The target is a cytokinin riboside 5'-monophosphate phosphoribohydrolase from Chloroflexota.

Target sequence: MTRPFSVAVYCSSSDHVDRAYFEAADALGLGLAARGWRLVFGAGRVGLMGAVAFATHRGGGKIYGVIPHALDRVELTYEECDELLRVETMRQRKALMEENADAYIALPGGLGTLEEIVEIIVLKQLRYIDRPIVLLNTAGYWEPLIALFEEMIQQQFLTLANPNLYQVVGTVDAALDYIASYSLMETPPLAGTDDEERVRTALE

Starting binder: SKGEKDIRFFLKEFNEGVKAARENKESDDEEFKRQLKNWAWLALMELKELLKENGYPEEEFEKLKKEYEELQQ

Here is the predicted structure of the unmutated complex.
């Protein structure tokens, strides 16, 4: 079965939405639709989640949503998804969103958004996936996180053997252009490593 | 047309959001009340663009905007 190229979007469900963040979510939904790329998201109607979904719908795009039963009322489930999966747990939600996407974008959000995008970065670092990951840094929202990643590198808690582990961009167009060109990039082979070391690292 | 199909879709979303917000006006759950208003607002923003793009007079959007603003009282 062939699905359209799919982009998972992680973002806030908070009803408190800065104009700049709303504009980014709106542009992202329209941009996904214009490229024929399917939105994969948390199926909520509130905040940036709702903004992305509504913009994708207006642009004529396809939408795949995943929501735990426990969040139906709280997130006001967007029932008009082209595919909507209700699941039992947040872990199942995260797994389905990850597995059904070819690329991942974080818009501004809280701890849930942070947890989701960092999990994807870790999966890519461990070579479980090789797909583009984007932090959409609207109004500099992600700068504190980027600074923390730089400290992790300085302290040798994080090693960037893959220069394409994640990408930080300021605009939706830059995010979508990076994703579109990603398949033309090559991940550098790990120097001096063999398949045994790579498999051992991935099993960790 | 797609434009008119989308207008009908977002009018339904707007009307349902407004209805839900009115029905829950007396709820103790302040976050839920804000979320329902946000649902209506998101639909209103889509209608702003769609009505303009499809040649509707500005008065049609202003009627919807006024209805939304009444939720704030």
């Amino acid at each position: 079965m062939t699905r359209p190229f799919s982009v998972a979007v992680y973002c806030s469900s908070s009803d408190h939405v800065d104009r700049a963040y709303f504009e980014a979510a709106d542009a992202l939904g329209l941009g996904l639709a214009a490229r024929g790329w399917r939105l994969v998201f948390g199926a909520g109607r509130v905040g940036l989640m709702g903004a992305v979904a509504f913009a994708t719908h207006r642009g004529g795009g396809k939408i795949y949503g995943v929501i735990p039963h426990a969040l139906d009322r709280v997130e006001l489930t967007y029932e008009e998804c082209d595919e909507l999966l209700r699941v039992e747990t947040m872990r199942q939600r995260k797994a389905l969103m990850e597995e059904n996407a070819d690329a991942y974008i974080a818009l501004p959000g809280g701890l849930g958004t942070l947890e989701e995008i960092v999990e994807i970065i870790v999966l890519k670092q461990l070579r479980y996936i090789d797909r583009p990951i984007v932090l959409l840094n609207t109004a500099g929202y992600w700068e504190p996180l980027i600074a923390l990643f730089e400290e992790m590198i300085q302290q040798q808690f994080l090693t960037l053997a893959n220069p394409n582990l994640y990408q930080v961009v300021g605009t939706v167009d830059a995010a979508l252009d990076y994703i579109a060109s990603y398949s033309l990039m090559e991940t550098p082979p790990l120097a001096g490593t063999d398949d045994e070391e790579r498999v051992r690292t991935a099993l960790e | 047309s797609k434009g008119e199909k989308d207008i009908r879709f977002f009018l339904k979303e707007f009307n349902e959001g407004v209805k839900a917000a009115r029905e829950n006006k007396e709820s103790d759950d302040e976050e839920f009340k804000r979320q329902l208003k946000n649902w209506a607002w998101l639909a209103l923003m889509e209608l702003k663009e769609l009505l303009k793009e499809n040649g509707y007079p500005e008065e049609e959007f202003e009627k919807l905007k006024k209805e939304y603003e009444e939720l704030q009282q």

All structures here are computed, and every outcome is a prediction from a model's rating of the interface, not a measurement.

## Design 1

The binder's F9 packs against target H57, Y78 and E80, its F10 against target F54, H57 and R58, and its R34 pairs with target D15. What do F9->Y, F10->H and R34->S do together?

Prediction: The design binds far more weakly and cannot be placed reliably on the target. More polar rings may suit this patch poorly, but the three effects cannot be separated.

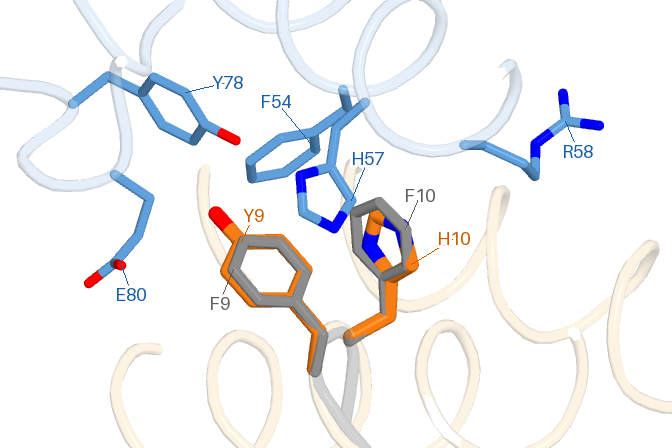
F9->Y and F10->H overlaid on the parent pose near target F54, H57, R58, Y78 and E80, with old side chains gray, new ones orange and target residues blue. Here and below, any dashes link polar atoms that lie close in one sampled model; the description keeps to bonds found in a majority of the models.

## Design 2

Binder D6 only grazes target H57 and R58, while binder M45 rests on target F22. How do D6->N and M45->Q fare?

Prediction: The design is expected to be a much stronger binder and becomes the parent sequence. N6 packs against target R58 and hydrogen-bonds to its backbone, while binder K2 loses its bond there. Q45 stays on target F22. The new N6 contacts may explain the gain, though neither substitution is tested alone.

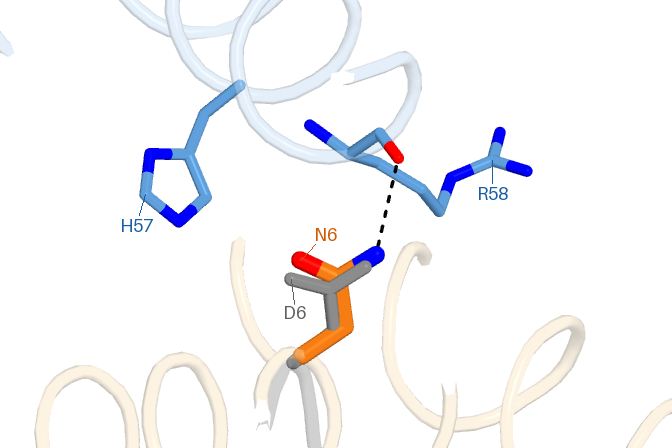
D6->N beside target H57 and R58.

## Design 3

What happens when N6->F replaces the binder amide bonded to the backbone of target R58?

Prediction: The complex is greatly destabilized. F6 lies against target H57, but its ring cannot supply the hydrogen bond, a likely cost. Binder D29 and W39 also lose contact with target R73 and L76, respectively.

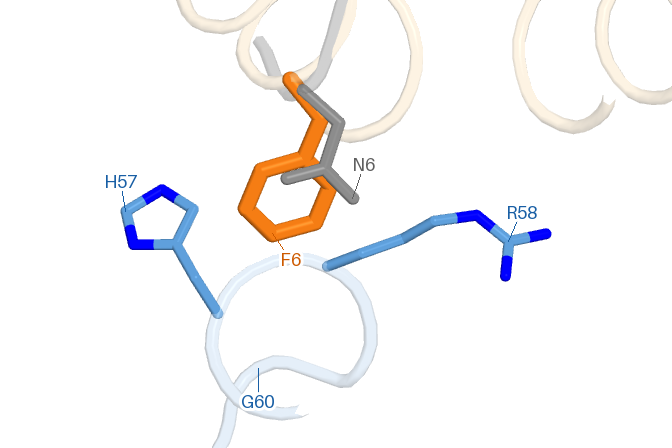
N6->F near target H57, R58 and G60.

## Design 4

D29, in a binder loop, forms a salt bridge with target R73. Does D29->G matter?

Prediction: Binding is essentially unchanged, and the parent sequence stays. G29 makes no lasting contact, but binder D28 takes over the bridge, which probably compensates.

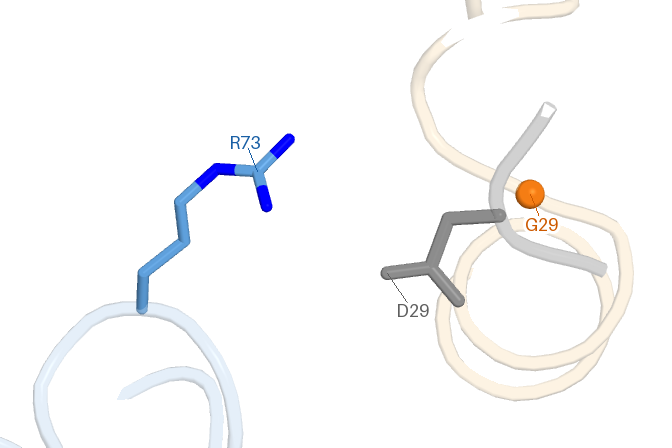
D29->G near target R73.

## Design 5

Binder N6 and L50 both touch target R58, and binder F9 meets target H57, Y78 and E80. What follows from N6->Q, F9->Q and L50->Q?

Prediction: The design is far inferior by the score, with no dependable pose. Losing two nonpolar side chains and lengthening the amide at position 6 could each contribute.

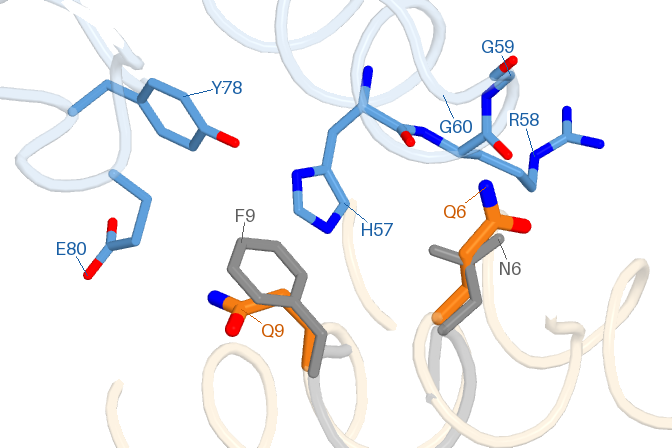
F9->Q and N6->Q overlaid on the parent pose near target H57, R58, Y78 and E80.

## Design 6

Binder F10 lies against target F54, H57 and R58. What does F10->D, an acid near that arginine, do?

Prediction: Binding is much weaker, and the model finds no convincing arrangement. This single substitution suggests that the site needs a large nonpolar surface, which a possible charge pair cannot replace.

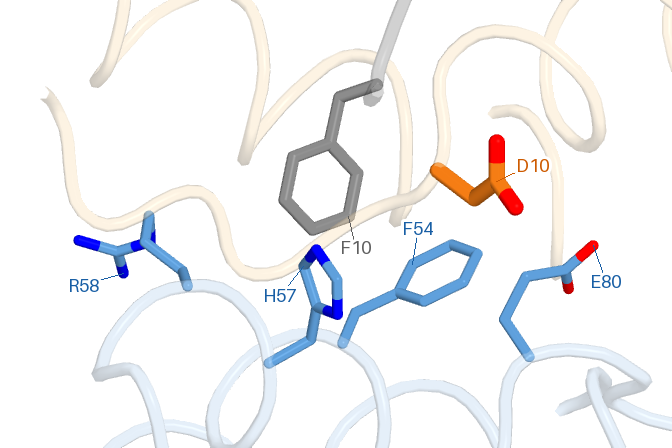
F10->D overlaid on the parent pose among target F54, H57, R58 and E80.

## Design 7

Binder E13 forms a salt bridge with target R45 and packs on target F54, but sits near the like charge of target E80. What is the effect of E13->H?

Prediction: The design binds more tightly and is the new parent sequence. H13 keeps the F54 contact and hydrogen-bonds to E80. Turning repulsion into a bond apparently outweighs losing both the bridge and binder W39's contact with target L76.

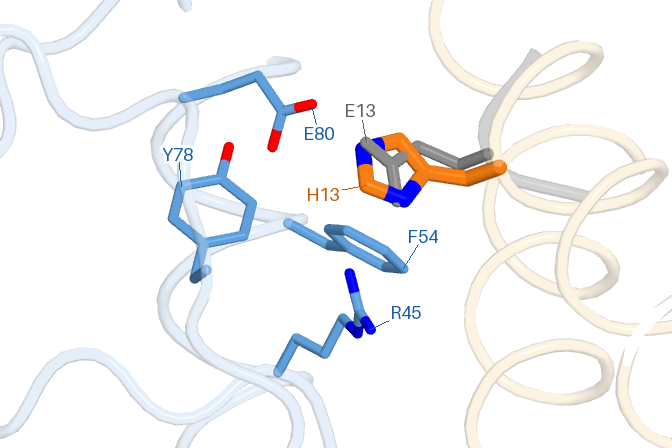
E13->H among target R45, F54, Y78 and E80.

## Design 8

Binder E46 packs on target F54 and R58 and pairs with that arginine, yet lies near the acidic target D26. Binder E49 skims R58, and binder F61 has no steady target contact. How do E46->Q, E49->V and F61->Y compare?

Prediction: The substitutions together stabilize the complex, and all three enter the parent sequence. Q46 keeps the packing and hydrogen-bonds to both D26 and R58, V49 packs against R58, and Y61 stays off the interface. An amide can donate to an acid and accept from an arginine, so Q46 plausibly helps, though its share is unknown.

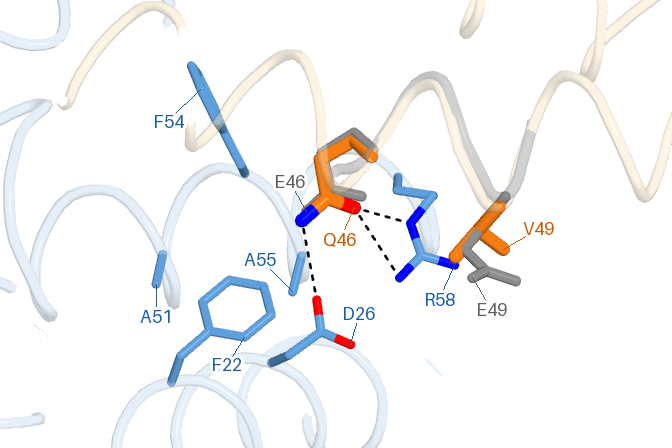
E46->Q and E49->V near target F22, D26, F54 and R58.

## Design 9

Binder N6, Q46 and L50 all contact target R58, with Q46 also reaching target D26 and F54. What comes of N6->G, Q46->L and L50->Q?

Prediction: A far weaker binder is expected, and its pose is uncertain. Glycine and leucine lack the amides' side-chain hydrogen bonding, and glycine can loosen a helix, so several causes are possible.

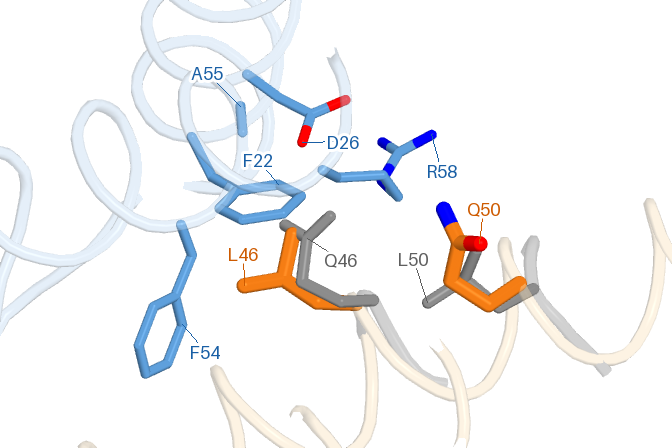
Q46->L and L50->Q overlaid on the parent pose near target D26, F54 and R58.

## Design 10

Binder R34 packs against target D15 and forms a salt bridge with it. Does R34->K change anything?

Prediction: The design is about level by the score and is not carried forward. K34 still touches D15 but makes no bridge, suggesting that the bridge adds little.

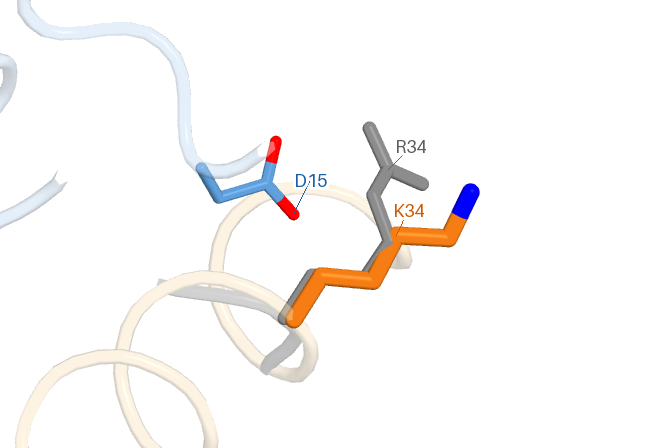
R34->K beside target D15.

## Design 11

Binder H13 contacts target F54 and E80, binder F32 rests on target L76, and binder Q46 links target D26 and R58. What do H13->Q, F32->L and Q46->R produce?

Prediction: The complex is strongly destabilized, leaving no trustworthy pose. R46 would bring a positive charge close to target R58, but the loss of two rings may matter too.

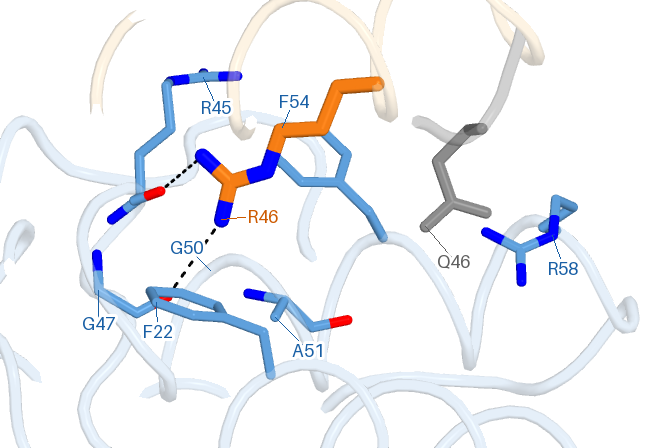
Q46->R near target F22, F54 and R58.

## Design 12

Binder F9 touches target F54, H57, Y78 and E80. Binder L42 nestles among target F22, V46, G50, A51 and F54, and binder Q45 also meets F22. How do F9->Y, L42->M and Q45->E fare?

Prediction: The design binds much more weakly. Y9 hydrogen-bonds to target Y78 but leaves F54, M42 adds target G47, and E45 pairs with target R19. Binder H13 loses its bond to target E80, and binder V49 leaves target R58. The new contacts seem not to repay the disturbance.

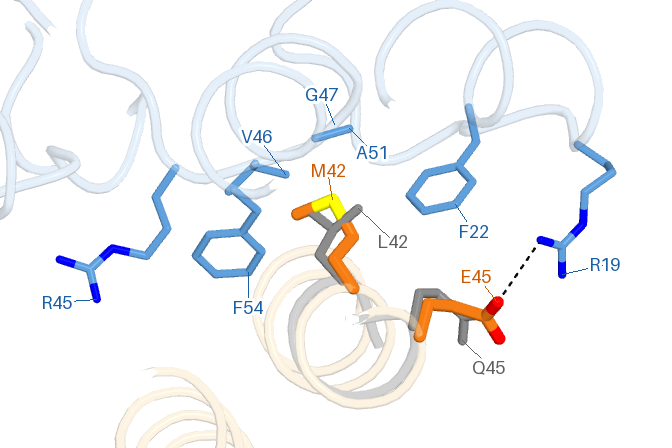
L42->M and Q45->E near target R19, F22, V46, G47 and F54.

## Design 13

Binder F32 packs on target L76. Binder N38 touches target D15 and bonds to the backbone of target G47, while binder L42 fills the patch between target F22 and F54. What about F32->R, N38->R and L42->I?

Prediction: By the score, this design is far inferior. R32 and R38 bond to the backbone of target R73 and D15, respectively, and R38 touches target V17, but the L76 packing and G47 bond disappear. I42 loses target F22 and V46, perhaps because its branching fits less well.

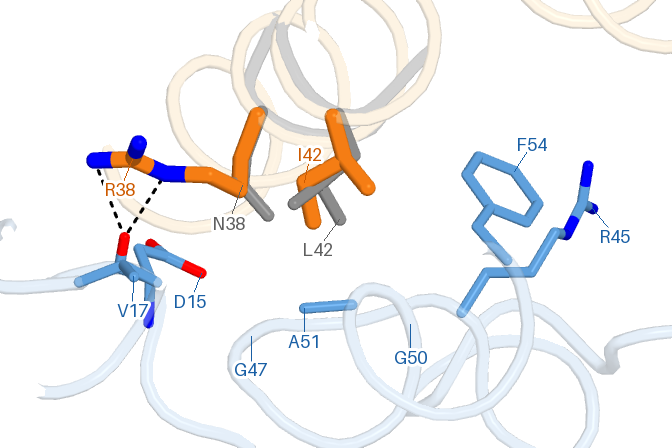
L42->I and N38->R near target D15, V17, G47, G50, A51 and F54.

## Design 14

Binder F10 covers target F54, H57 and R58, binder Q45 touches target F22, and binder L50 meets R58. What results from F10->Q, Q45->H and L50->I?

Prediction: The design is expected to be a much weaker binder. Q10 retains only F54, H45 leaves F22 and merely brushes target D26, and I50 stays on R58. Given design 6, the missing phenylalanine is a likely contributor.

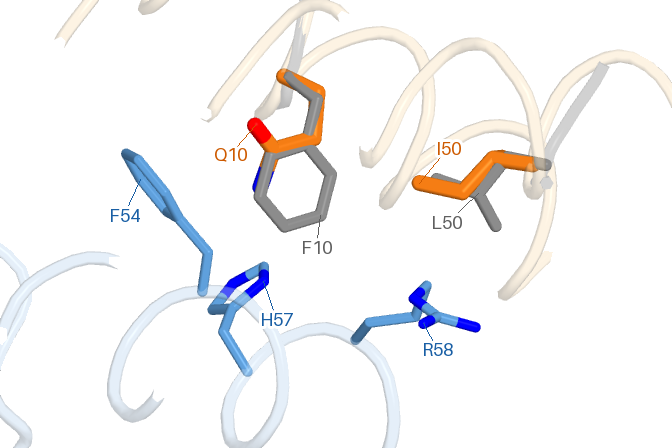
F10->Q and L50->I beside target F54, H57 and R58.

## Design 15

What if R34->E reverses the binder charge paired with target D15?

Prediction: Binding is about the same, and the parent sequence is retained. E34 now sits near a like charge with no evident penalty. As lysine is also tolerated, this position seems to contribute little.

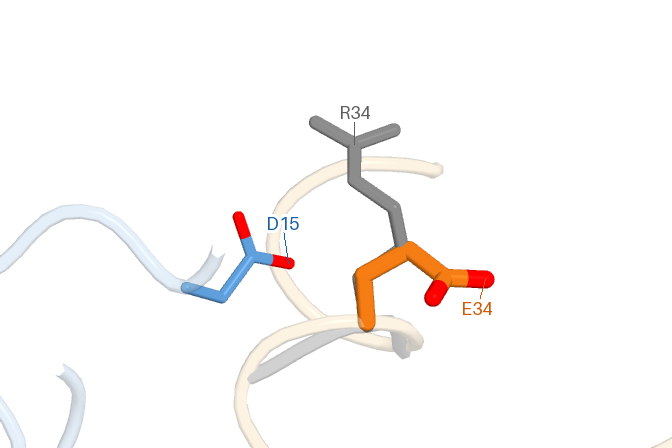
R34->E beside target D15.

## Design 16

Binder F10 and H13 share target F54, H13 bonds to target E80, and binder L36 hardly reaches target L76. What do F10->M, H13->W and L36->Q do?

Prediction: They greatly destabilize the complex, and no pose is well supported. Methionine lacks the flat ring and tryptophan may crowd the site, but neither is tested alone.

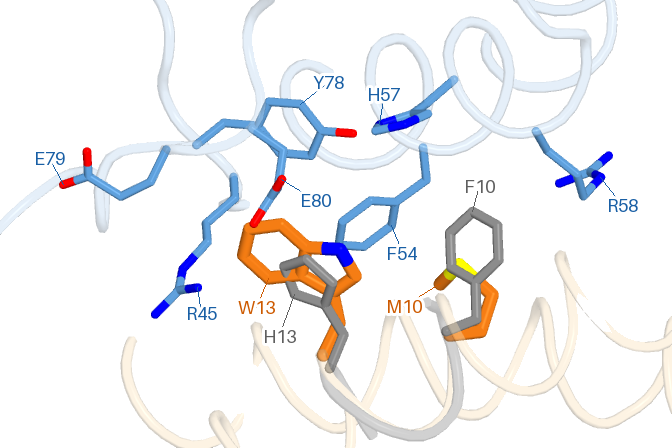
H13->W and F10->M overlaid on the parent pose near target R45, F54, H57, R58 and E80.

## Design 17

Binder N38 packs on target D15 and bonds to the backbone of target G47. How does the similarly shaped N38->D fare?

Prediction: It binds far more weakly. D38 keeps both contacts, while binder F9 and F10 lose target H57 and binder H13 gains target Y78. The local contacts do not explain the drop, although a negative charge beside D15 may be responsible.

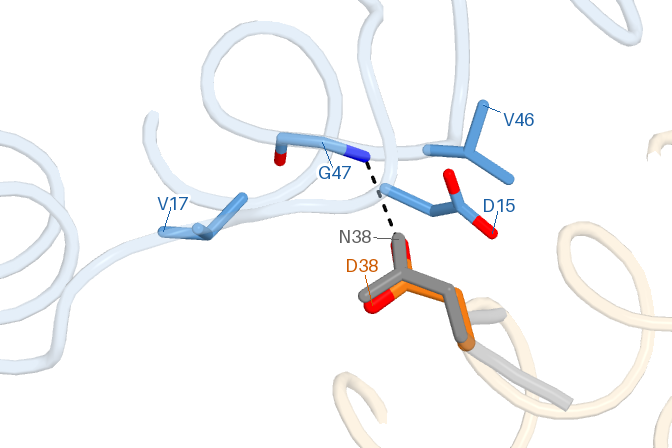
N38->D among target D15, V17, V46 and G47.

## What the target wants

The best is design 8, predicted to bind far more tightly than the start. It carries D6->N, E13->H, M45->Q, E46->Q, E49->V and F61->Y.

Final binder: SKGEKNIRFFLKHFNEGVKAARENKESDDEEFKRQLKNWAWLALQQLKVLLKENGYPEEEYEKLKKEYEELQQ

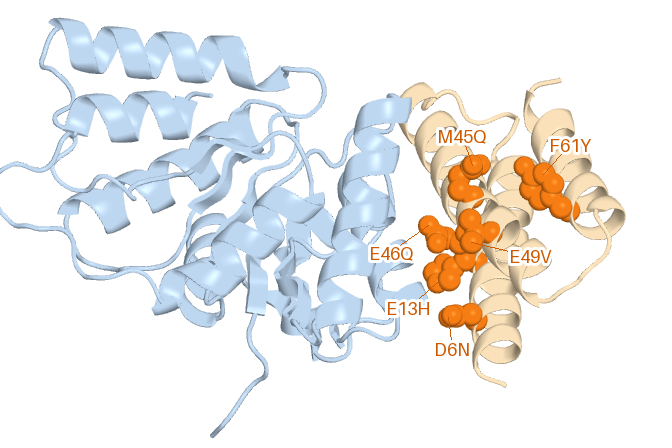
The final complex, with the target pale blue, the binder pale orange and side chains changed from the start as orange spheres.

The predictions favor a nonpolar core around target F54 and F22, supplied by binder F9, F10, W39, W41 and L42, with V49 and L50 against target R58. The evidence is clearest for F10. Positions 9, 42 and 50 change only alongside others, and the tryptophans are untested.

Around that core, they favor uncharged hydrogen-bonding side chains on the binder: N6 at the backbone of target R58, H13 facing target E80, N38 at the backbone of target G47, and Q46 between target D26 and R58. They disfavor a bulky ring at binder position 6 and acids at 10, 13 and 38. The salt bridges from binder positions 29 and 34 appear individually dispensable.